# Mutating a minibinder against a sliding clamp domain

A tyrosine on a strand of the target, next to a largely hydrophobic helix face, marked the site for this 89-residue minibinder. The target was the DNA polymerase III beta sliding clamp C-terminal domain-containing protein from Paenibacillus sp. 1011MAR3C5. Every structure and binding outcome here came from computation rather than measurement.

Target sequence: MPSVAKLMPASFQSEIRLSSKALQRSAERVSVMAEGNLIRLTVLGDRLKLLAKTAEVGDVEDEVQLASVHGEVFSVALNGSFLTEIMRCIHSEQVSLQLTGSRGPVMIVPIREQRDALYLLTPVLTSTGF

Starting binder: GKSYSQLAIIRNGRILEFPGSRADDPNLSDEEYVRRFRKTYKSIDFLALANVSDEDFEKAVDIYNNAEKYSDEELVRKLRRIIEKARRQ

In silico complex, binder last:
């Protein structure tokens, strides 16, 4: 596999910062019923919308207030189970989500000083529009 | 652009990618790739590797860098051993 430099994006297109606990709770709630474990994150002004389709009843959505937004608006489909598991590992007060494009990886960065692992989660790329 | 693994831990300037990256087998259907990823993920607590000692994280990276030498089962077993050791600390 390539080195860290080859896997790390040279820059990111956008960044949001928000409460780690709020994102964890929202991802857990939306992912429980998500068909195929798919959730879509969309930045709308100063809020993050989480959306999932359900097998039975249509859409489930939730919104989380953002602490900051920088860069272009982004929308990305992720595996909600993986996002939830990552958020359970993050104990900092805030987290940064850094997007390198709608098809590029999302960096999930705890905002704290020590013993920080960073997480990379790639979008779900499907032939169906989600 | 380069394909990435669905999940990676980045720590101390190193990357530990979840085994079974799609980039290593471009002929996999999306369904087969997801099935392999879920099987491996359920076999180990991969995200626990984010919290192991620096020494053990480097061992995990070394195992990953030699992943082509191992079957999926051997890879899972080697990584699980590191996680179990870390839980005893």
């Amino acid at each position: 596999m390539p080195s860290v430099a080859k896997l790390m994006p040279a820059s990111f297109q956008s960044e949001i910062r928000l409460s780690s606990k709020a994102l964890q709770r929202s991802a857990e709630r939306v992912s429980v019923m998500a068909e195929g474990n798919l959730i879509r994150l969309t930045v709308l002004g100063d809020r993050l919308k989480l959306l999932a389709k359900t097998a039975e009843v249509g859409d489930v959505e939730d919104e989380v207030q953002l602490a900051s937004v920088h860069g272009e608006v982004f929308s990305v489909a992720l595996n909600g189970s993986f996002l939830t598991e990552i958020m359970r590992c993050i104990h900092s007060e805030q987290v940064s989500l850094q997007l390198t494009g709608s098809r590029g990886p999302v960096m999930i960065v705890p905002i704290r000083e020590q013993r920080d692992a960073l997480y990379l989660l790639t979008p779900v790329l499907t032939s169906t529009g989600f | 652009g380069k394909s990435y693994s669905q999940l990676a831990i980045i720590r101390n300037g190193r990357i530990l990618e979840f085994p079974g990256s799609r980039a290593d087998d471009p002929n996999l259907s999306d369904e087969e790739y997801v099935r392999r990823f879920r099987k491996t993920y359920k076999s180990i607590d991969f995200l626990a590797l984010a919290n192991v000692s620096d020494e053990d994280f480097e061992k995990a990276v070394d195992i990953y860098n030699n992943a082509e030498k191992y079957s999926d089962e051997e890879l899972v077993r080697k990584l699980r051993r590191i996680i179990e050791k870390a839980r005893r600390q």

Binder Gln6, Ala8 and Ile10 began with backbone hydrogen bonds to target Thr122, Leu120 and Leu118, respectively. Binder Leu47, on the third helix, lay against target Tyr119, Glu85, Ile86 and Cys89. Each step mutated the current lead, the best binder so far, and was compared with it.

## Step 1

With methionine in place of Tyr4, isoleucine in place of Ala8 and tyrosine in place of Leu47, the interface was predicted to become far weaker. No reliable binding arrangement emerged. A phenol ring may have fitted poorly into leucine's hydrophobic seat, though the other mutations could share the blame.

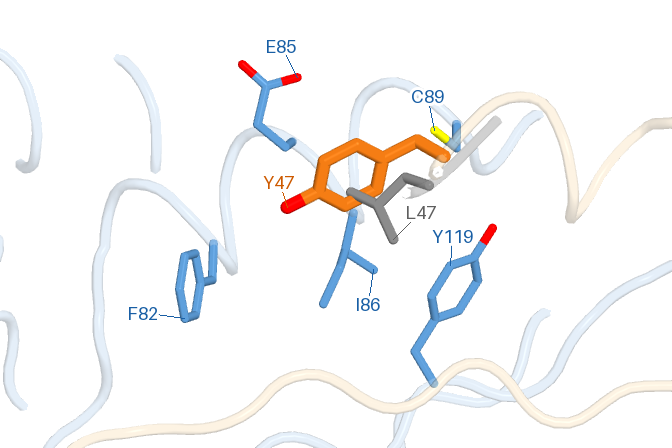
Tyrosine in place of Leu47 near target Ile86, Cys89 and Tyr119, with the old side chain gray, the new one orange and target residues blue. The close-ups each come from a single predicted structure, whose polar contacts are dashed; the text goes by what most predictions agree on, which may be fewer bonds.

## Step 2

Incorporating alanine in place of Gly13, proline in place of Phe37 and phenylalanine in place of Leu47 was predicted to reduce affinity sharply. The binder could not be placed with confidence. Phe37 had rested against target Phe82, and proline both removed that ring and risked distorting the second helix.

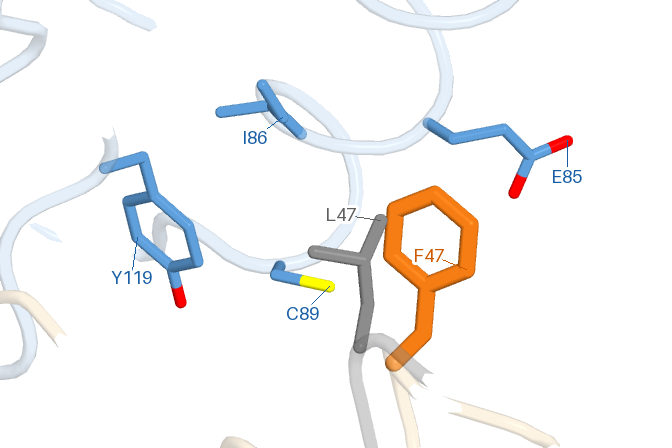
Phenylalanine in place of Leu47, overlaid on the earlier pose, near target Ile86, Cys89 and Tyr119.

## Step 3

For histidine in place of Lys2, methionine in place of Ile15 and phenylalanine in place of Arg38, predicted binding was essentially unchanged. Met15 gave up isoleucine's contacts with target Val4 and Leu7, while Phe38 settled against target Asn37, Asn79 and Phe82. Loss and gain may have cancelled.

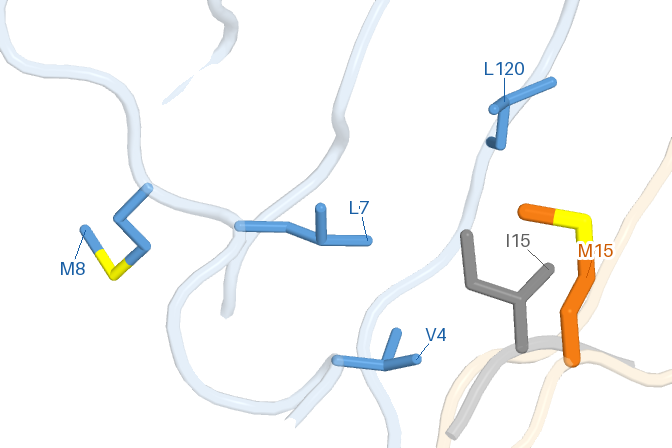
Methionine in place of Ile15, with target Val4, Leu7, Met8 and Leu120.

## Step 4

The variant with tyrosine in place of Ala8, asparagine in place of Phe18 and asparagine in place of Arg80 was predicted to be an improved binder. Tyr8 kept the backbone bond to target Leu120 and added side-chain contact with target Leu7 and Leu120. Covering those leucines seemed the likeliest benefit, since Asn18 only grazed target Phe82 and Asn80 made no lasting contact. All three mutations entered the current lead.

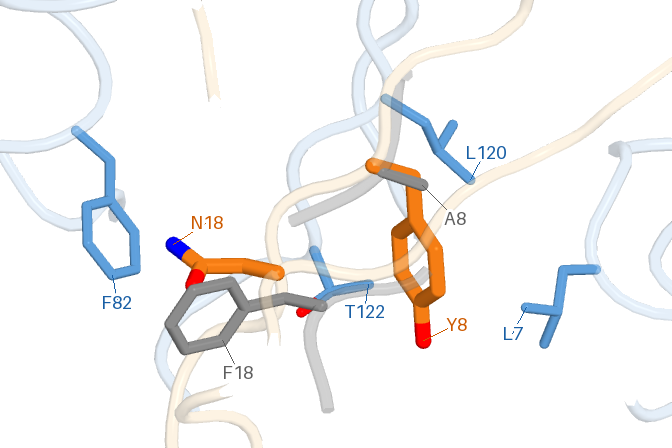
Tyrosine in place of Ala8 and asparagine in place of Phe18, with target Leu7, Phe82 and Leu120.

## Step 5

With tryptophan in place of both Gln6 and Tyr8, and valine in place of Arg11, the modelled interface became far weaker. No dependable pose was found. All three positions lay in or beside the pairing strand, where two bulky indoles may have been hard to accommodate.

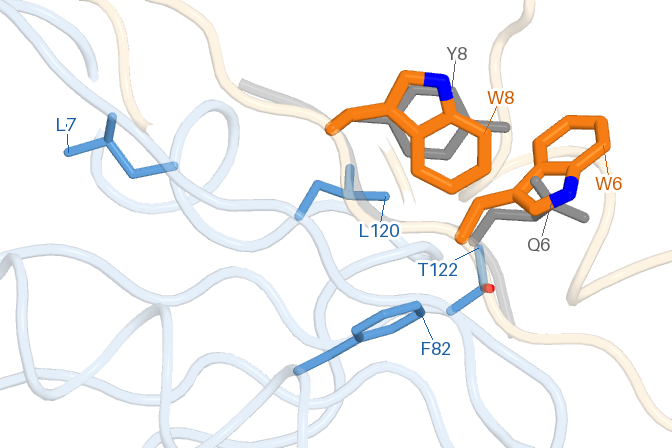
Tryptophan in place of Tyr8 and Gln6, near target Leu7, Leu120 and Thr122.

## Step 6

Incorporating valine in place of Leu47, tyrosine in place of Ser53 and arginine in place of Asn65 cut predicted affinity severely. Docking was too uncertain to assign contacts. Valine has less reach than leucine and suits helices less well, while the other mutations enlarged residues bordering target Arg115 and Met1.

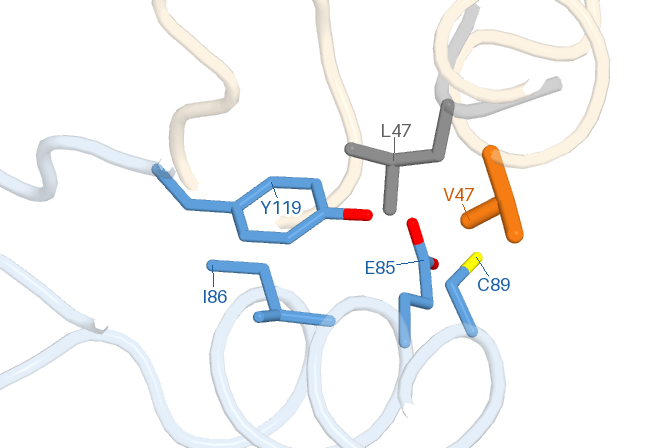
Valine in place of Leu47, overlaid on the earlier pose, near target Ile86, Cys89 and Tyr119.

## Step 7

For tryptophan in place of Tyr8, phenylalanine in place of Arg11 and lysine in place of Tyr64, computed binding fell far below the current lead. Trp8 retained tyrosine's partners and Phe11 lay against target Arg115 and Ala117, but Lys64 lost target Met1. The binder shifted, drawing Ile10 off target Met8 and Met107. New contacts around target Phe82 apparently did not compensate.

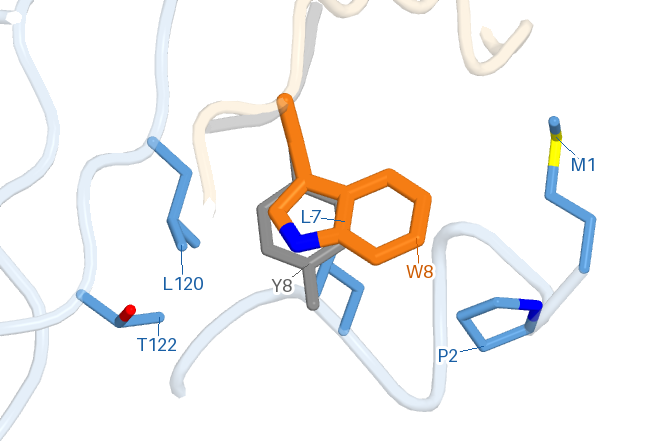
Tryptophan in place of Tyr8, with target Pro2, Leu7 and Leu120.

## Step 8

The variant with glutamine in place of Ser5 and tyrosine in place of both Leu7 and Leu47 was predicted to be badly impaired. Gln5 traded a hydrogen bond to target Thr122 for one to target Asn79. Both tyrosines lost target Ile86, and Tyr47 kept only target Cys89, suggesting that leucines fitted this helix face better.

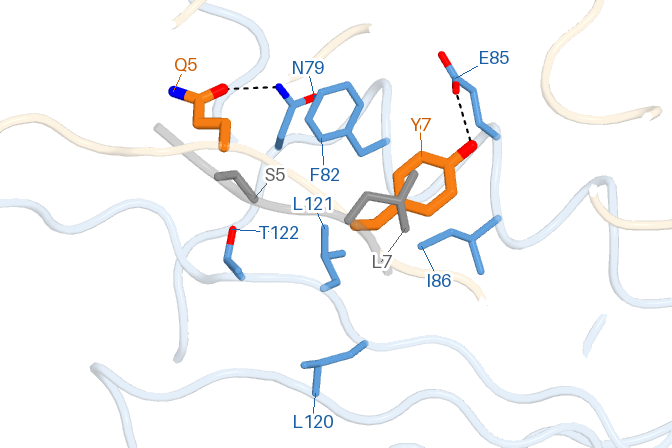
Glutamine in place of Ser5 and tyrosine in place of Leu7, with target Asn79, Phe82, Ile86 and Thr122.

## Step 9

With alanine in place of Ile9, glutamine in place of Arg14 and methionine in place of Leu47, the interface was predicted to weaken. Ala9 still met target Tyr119, but Met47 missed target Ile86. The pose moved and binder Ala50 left target Tyr119, so hydrophobic cover probably thinned.

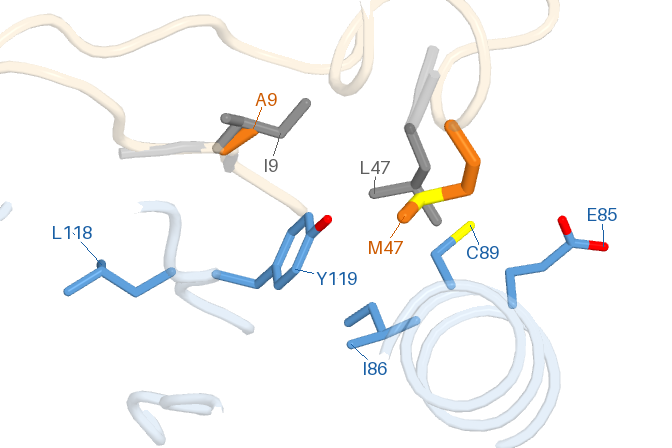
Methionine in place of Leu47 and alanine in place of Ile9, with target Ile86, Cys89 and Tyr119.

## Step 10

Incorporating tryptophan in place of Gly13, glutamate in place of Asn51 and phenylalanine in place of Tyr64 greatly reduced modelled affinity. Glu51 exchanged a backbone hydrogen bond to target Arg115 for a salt bridge with target Arg112, Trp13 met target Val4, and Phe64 lost target Met1. The binder shifted, perhaps because its loop needed glycine's flexibility.

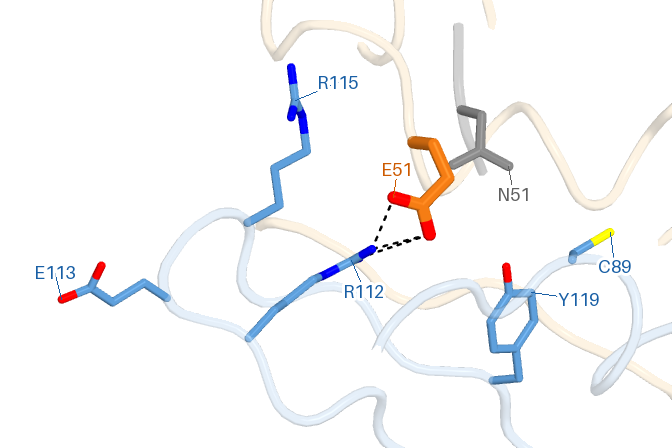
Glutamate in place of Asn51, with target Cys89, Arg112 and Arg115.

## Step 11

For aspartate in place of Asn12, leucine in place of Ile15 and lysine in place of Leu47, predicted binding was much weakened. The model settled on no trustworthy complex. Burying lysine's charge against target Ile86 and Tyr119 could have been costly, even with target Glu85 nearby.

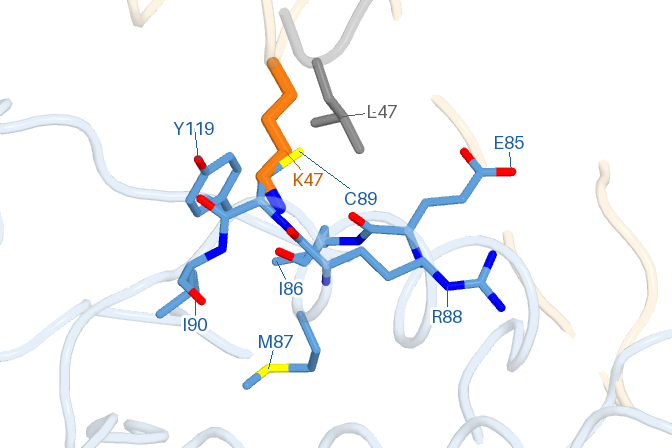
Lysine in place of Leu47, overlaid on the earlier pose, near target Glu85, Ile86 and Tyr119.

## Step 12

The variant with serine in place of Leu7, phenylalanine in place of Tyr8 and arginine in place of Ile10 was computed to be a far poorer binder. It adopted a different pose, with the strand out of register: Phe8 bonded to target Leu118 and Arg10 to target Asp116. The two hydrophobic residues that turned polar had probably helped fix the original alignment.

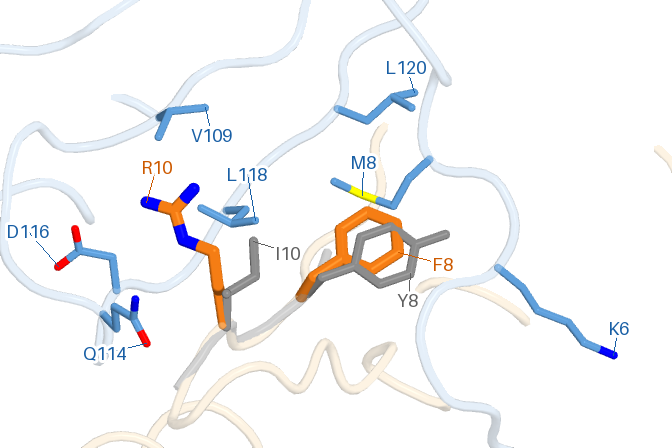
Phenylalanine in place of Tyr8 and arginine in place of Ile10, with the old binder overlaid on the new pose, near target Met8, Asp116, Leu118 and Leu120.

## Step 13

With asparagine in place of Tyr8, valine in place of Ile9 and aspartate in place of Asn51, the predicted interface became much weaker. Asn8 held the backbone bond but no longer covered target Leu7 and Leu120. Val9 still touched target Tyr119, while binder Ala50 lost it. Asp51 gained a salt bridge with target Arg115, seemingly too little to offset the lost packing.

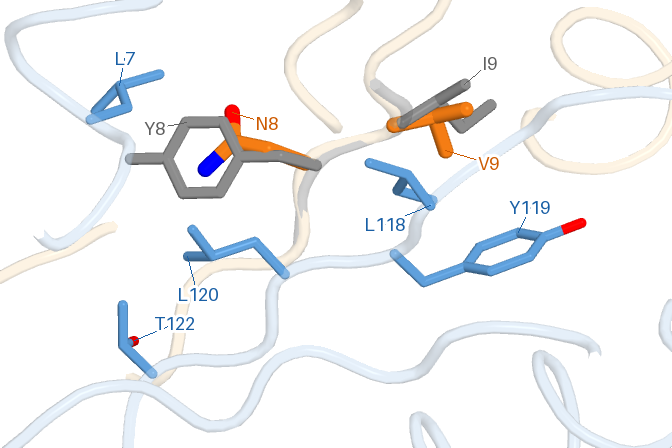
Asparagine in place of Tyr8 and valine in place of Ile9, with target Leu7, Tyr119 and Leu120.

## Step 14

Incorporating serine in place of Lys2, lysine in place of Arg11 and leucine in place of Asn51 was predicted to boost affinity. Ser2 formed hydrogen bonds to target Asn37 and Asn79, where lysine had made no stable contact, and binder Ser3 engaged target Gly36, Asn79 and Val124. Lys11 stayed against target Ala117 without arginine's close approach to the like-charged target Arg115. Leu51 gave up a hydrogen bond and only brushed target Cys89. An anchored terminus and reduced repulsion were both plausible causes, and all three mutations joined the current lead.

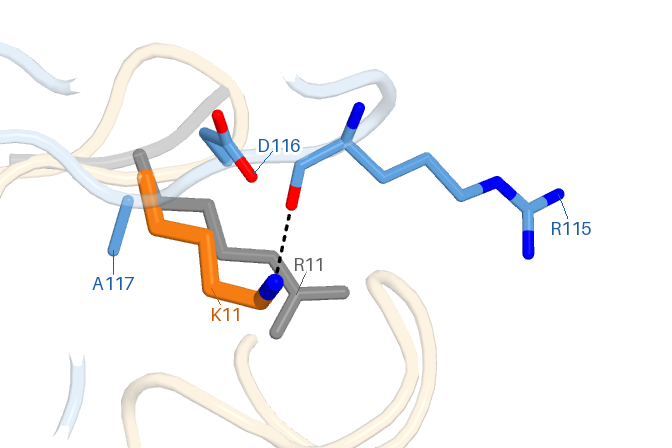
Lysine in place of Arg11, with target Arg115, Asp116 and Ala117.

## Step 15

For valine in place of Ile15, alanine in place of Thr40 and proline in place of Asp45, computed binding was about level with the current lead, which was retained. Val15 preserved the contacts with target Val4 and Leu7, and the other positions stayed off the interface. Binder Ser3 lost its contacts, suggesting that they were dispensable.

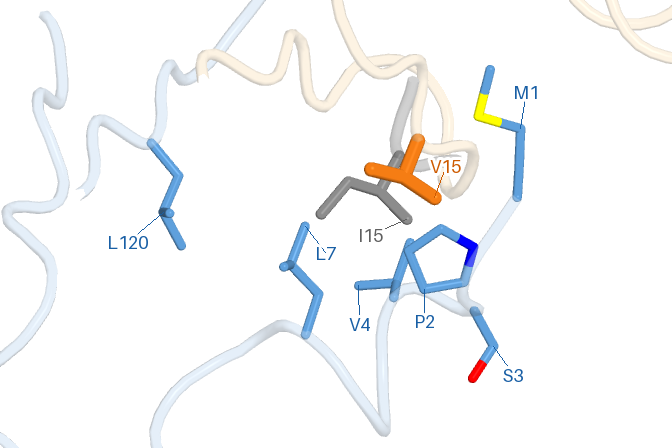
Valine in place of Ile15, with target Val4, Leu7 and Leu120.

## Step 16

The variant with isoleucine in place of Gln6, lysine in place of Ala23 and alanine in place of Leu47 was predicted to be an impaired binder. Ile6 kept the backbone bonds to target Thr122 but lost the packing there. Ala47 fell short of target Ile86 and Cys89, probably leaving a gap, and binder Asp45 came near the like-charged target Glu85.

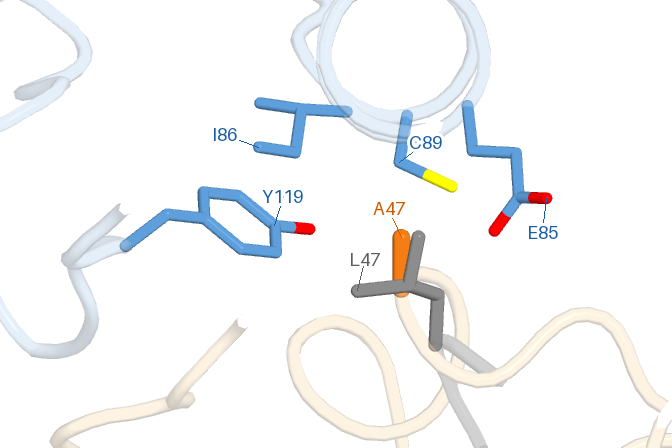
Alanine in place of Leu47, with target Glu85, Ile86, Cys89 and Tyr119.

## Step 17

With alanine in place of Tyr8, arginine in place of Lys11 and phenylalanine in place of Asn18, all starting residues restored, the modelled interface became far weaker. Ala8 kept its backbone bond but uncovered target Leu7 and Leu120, and the binder shifted. Arg11 still met target Ala117 and Phe18 had no regular partner, so the missing tyrosine was the main suspect.

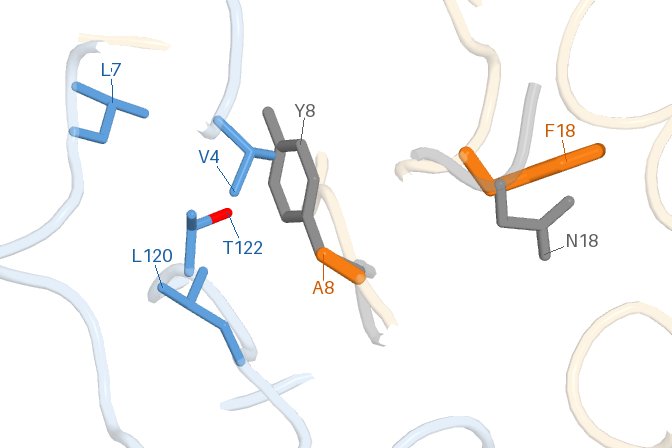
Alanine in place of Tyr8 and phenylalanine in place of Asn18, with target Val4, Leu7 and Leu120.

## Step 18

Incorporating arginine in place of Gln6, alanine in place of Tyr8 and valine in place of Ala50 lowered predicted affinity steeply. No credible pose remained to explain why. Besides losing its ring at position 8, the binder may have crowded target Tyr119 with the branched valine.

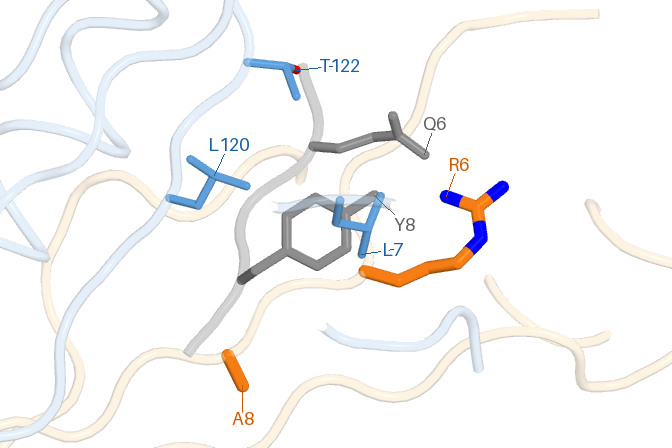
Alanine in place of Tyr8 and arginine in place of Gln6, overlaid on the earlier pose, near target Leu7, Leu120 and Thr122.

## What the predictions favored

The best design came from step 14 and carried Ser2, Tyr8, Lys11, Asn18, Leu51 and Asn80. Its interface was modelled confidently, and its predicted binding far exceeded that of the starting binder.

Final binder: GSSYSQLYIIKNGRILENPGSRADDPNLSDEEYVRRFRKTYKSIDFLALALVSDEDFEKAVDIYNNAEKYSDEELVRKLNRIIEKARRQ

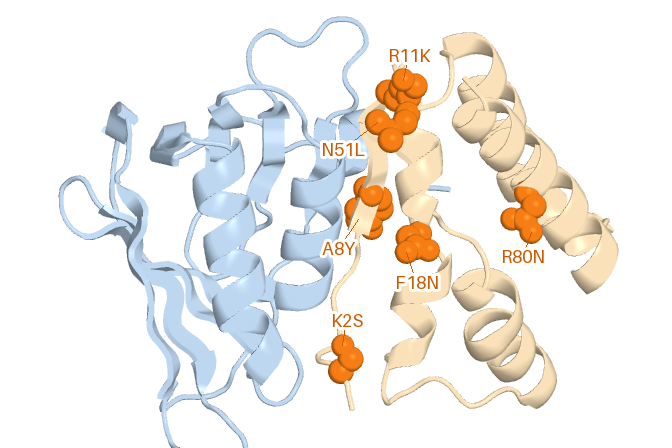
The final complex, with the target pale blue, the binder pale orange and side chains that differ from the start as orange spheres.

Mutations always came in threes, so single-position preferences remained inferences. The predictions favored a binder strand paired through positions 6, 8 and 10 with target Thr122, Leu120 and Leu118. Tyrosine suited position 8, covering target Leu7 and Leu120. Aliphatic side chains held the surroundings: binder Leu7 against target Phe82 and Ile86, Ile10 against target Met8 and Met107, and Ile9 and Ala50 against target Tyr119. Leucine suited position 47, where every variant with a smaller, longer, aromatic or charged residue fared worse.

At the edges, the predictions favored serine at position 2 and lysine at 11, and accepted isoleucine or valine at 15. They argued against replacing Tyr8 or Gly13, making positions 7 and 10 polar, or counting on a peripheral salt bridge to replace hydrophobic packing.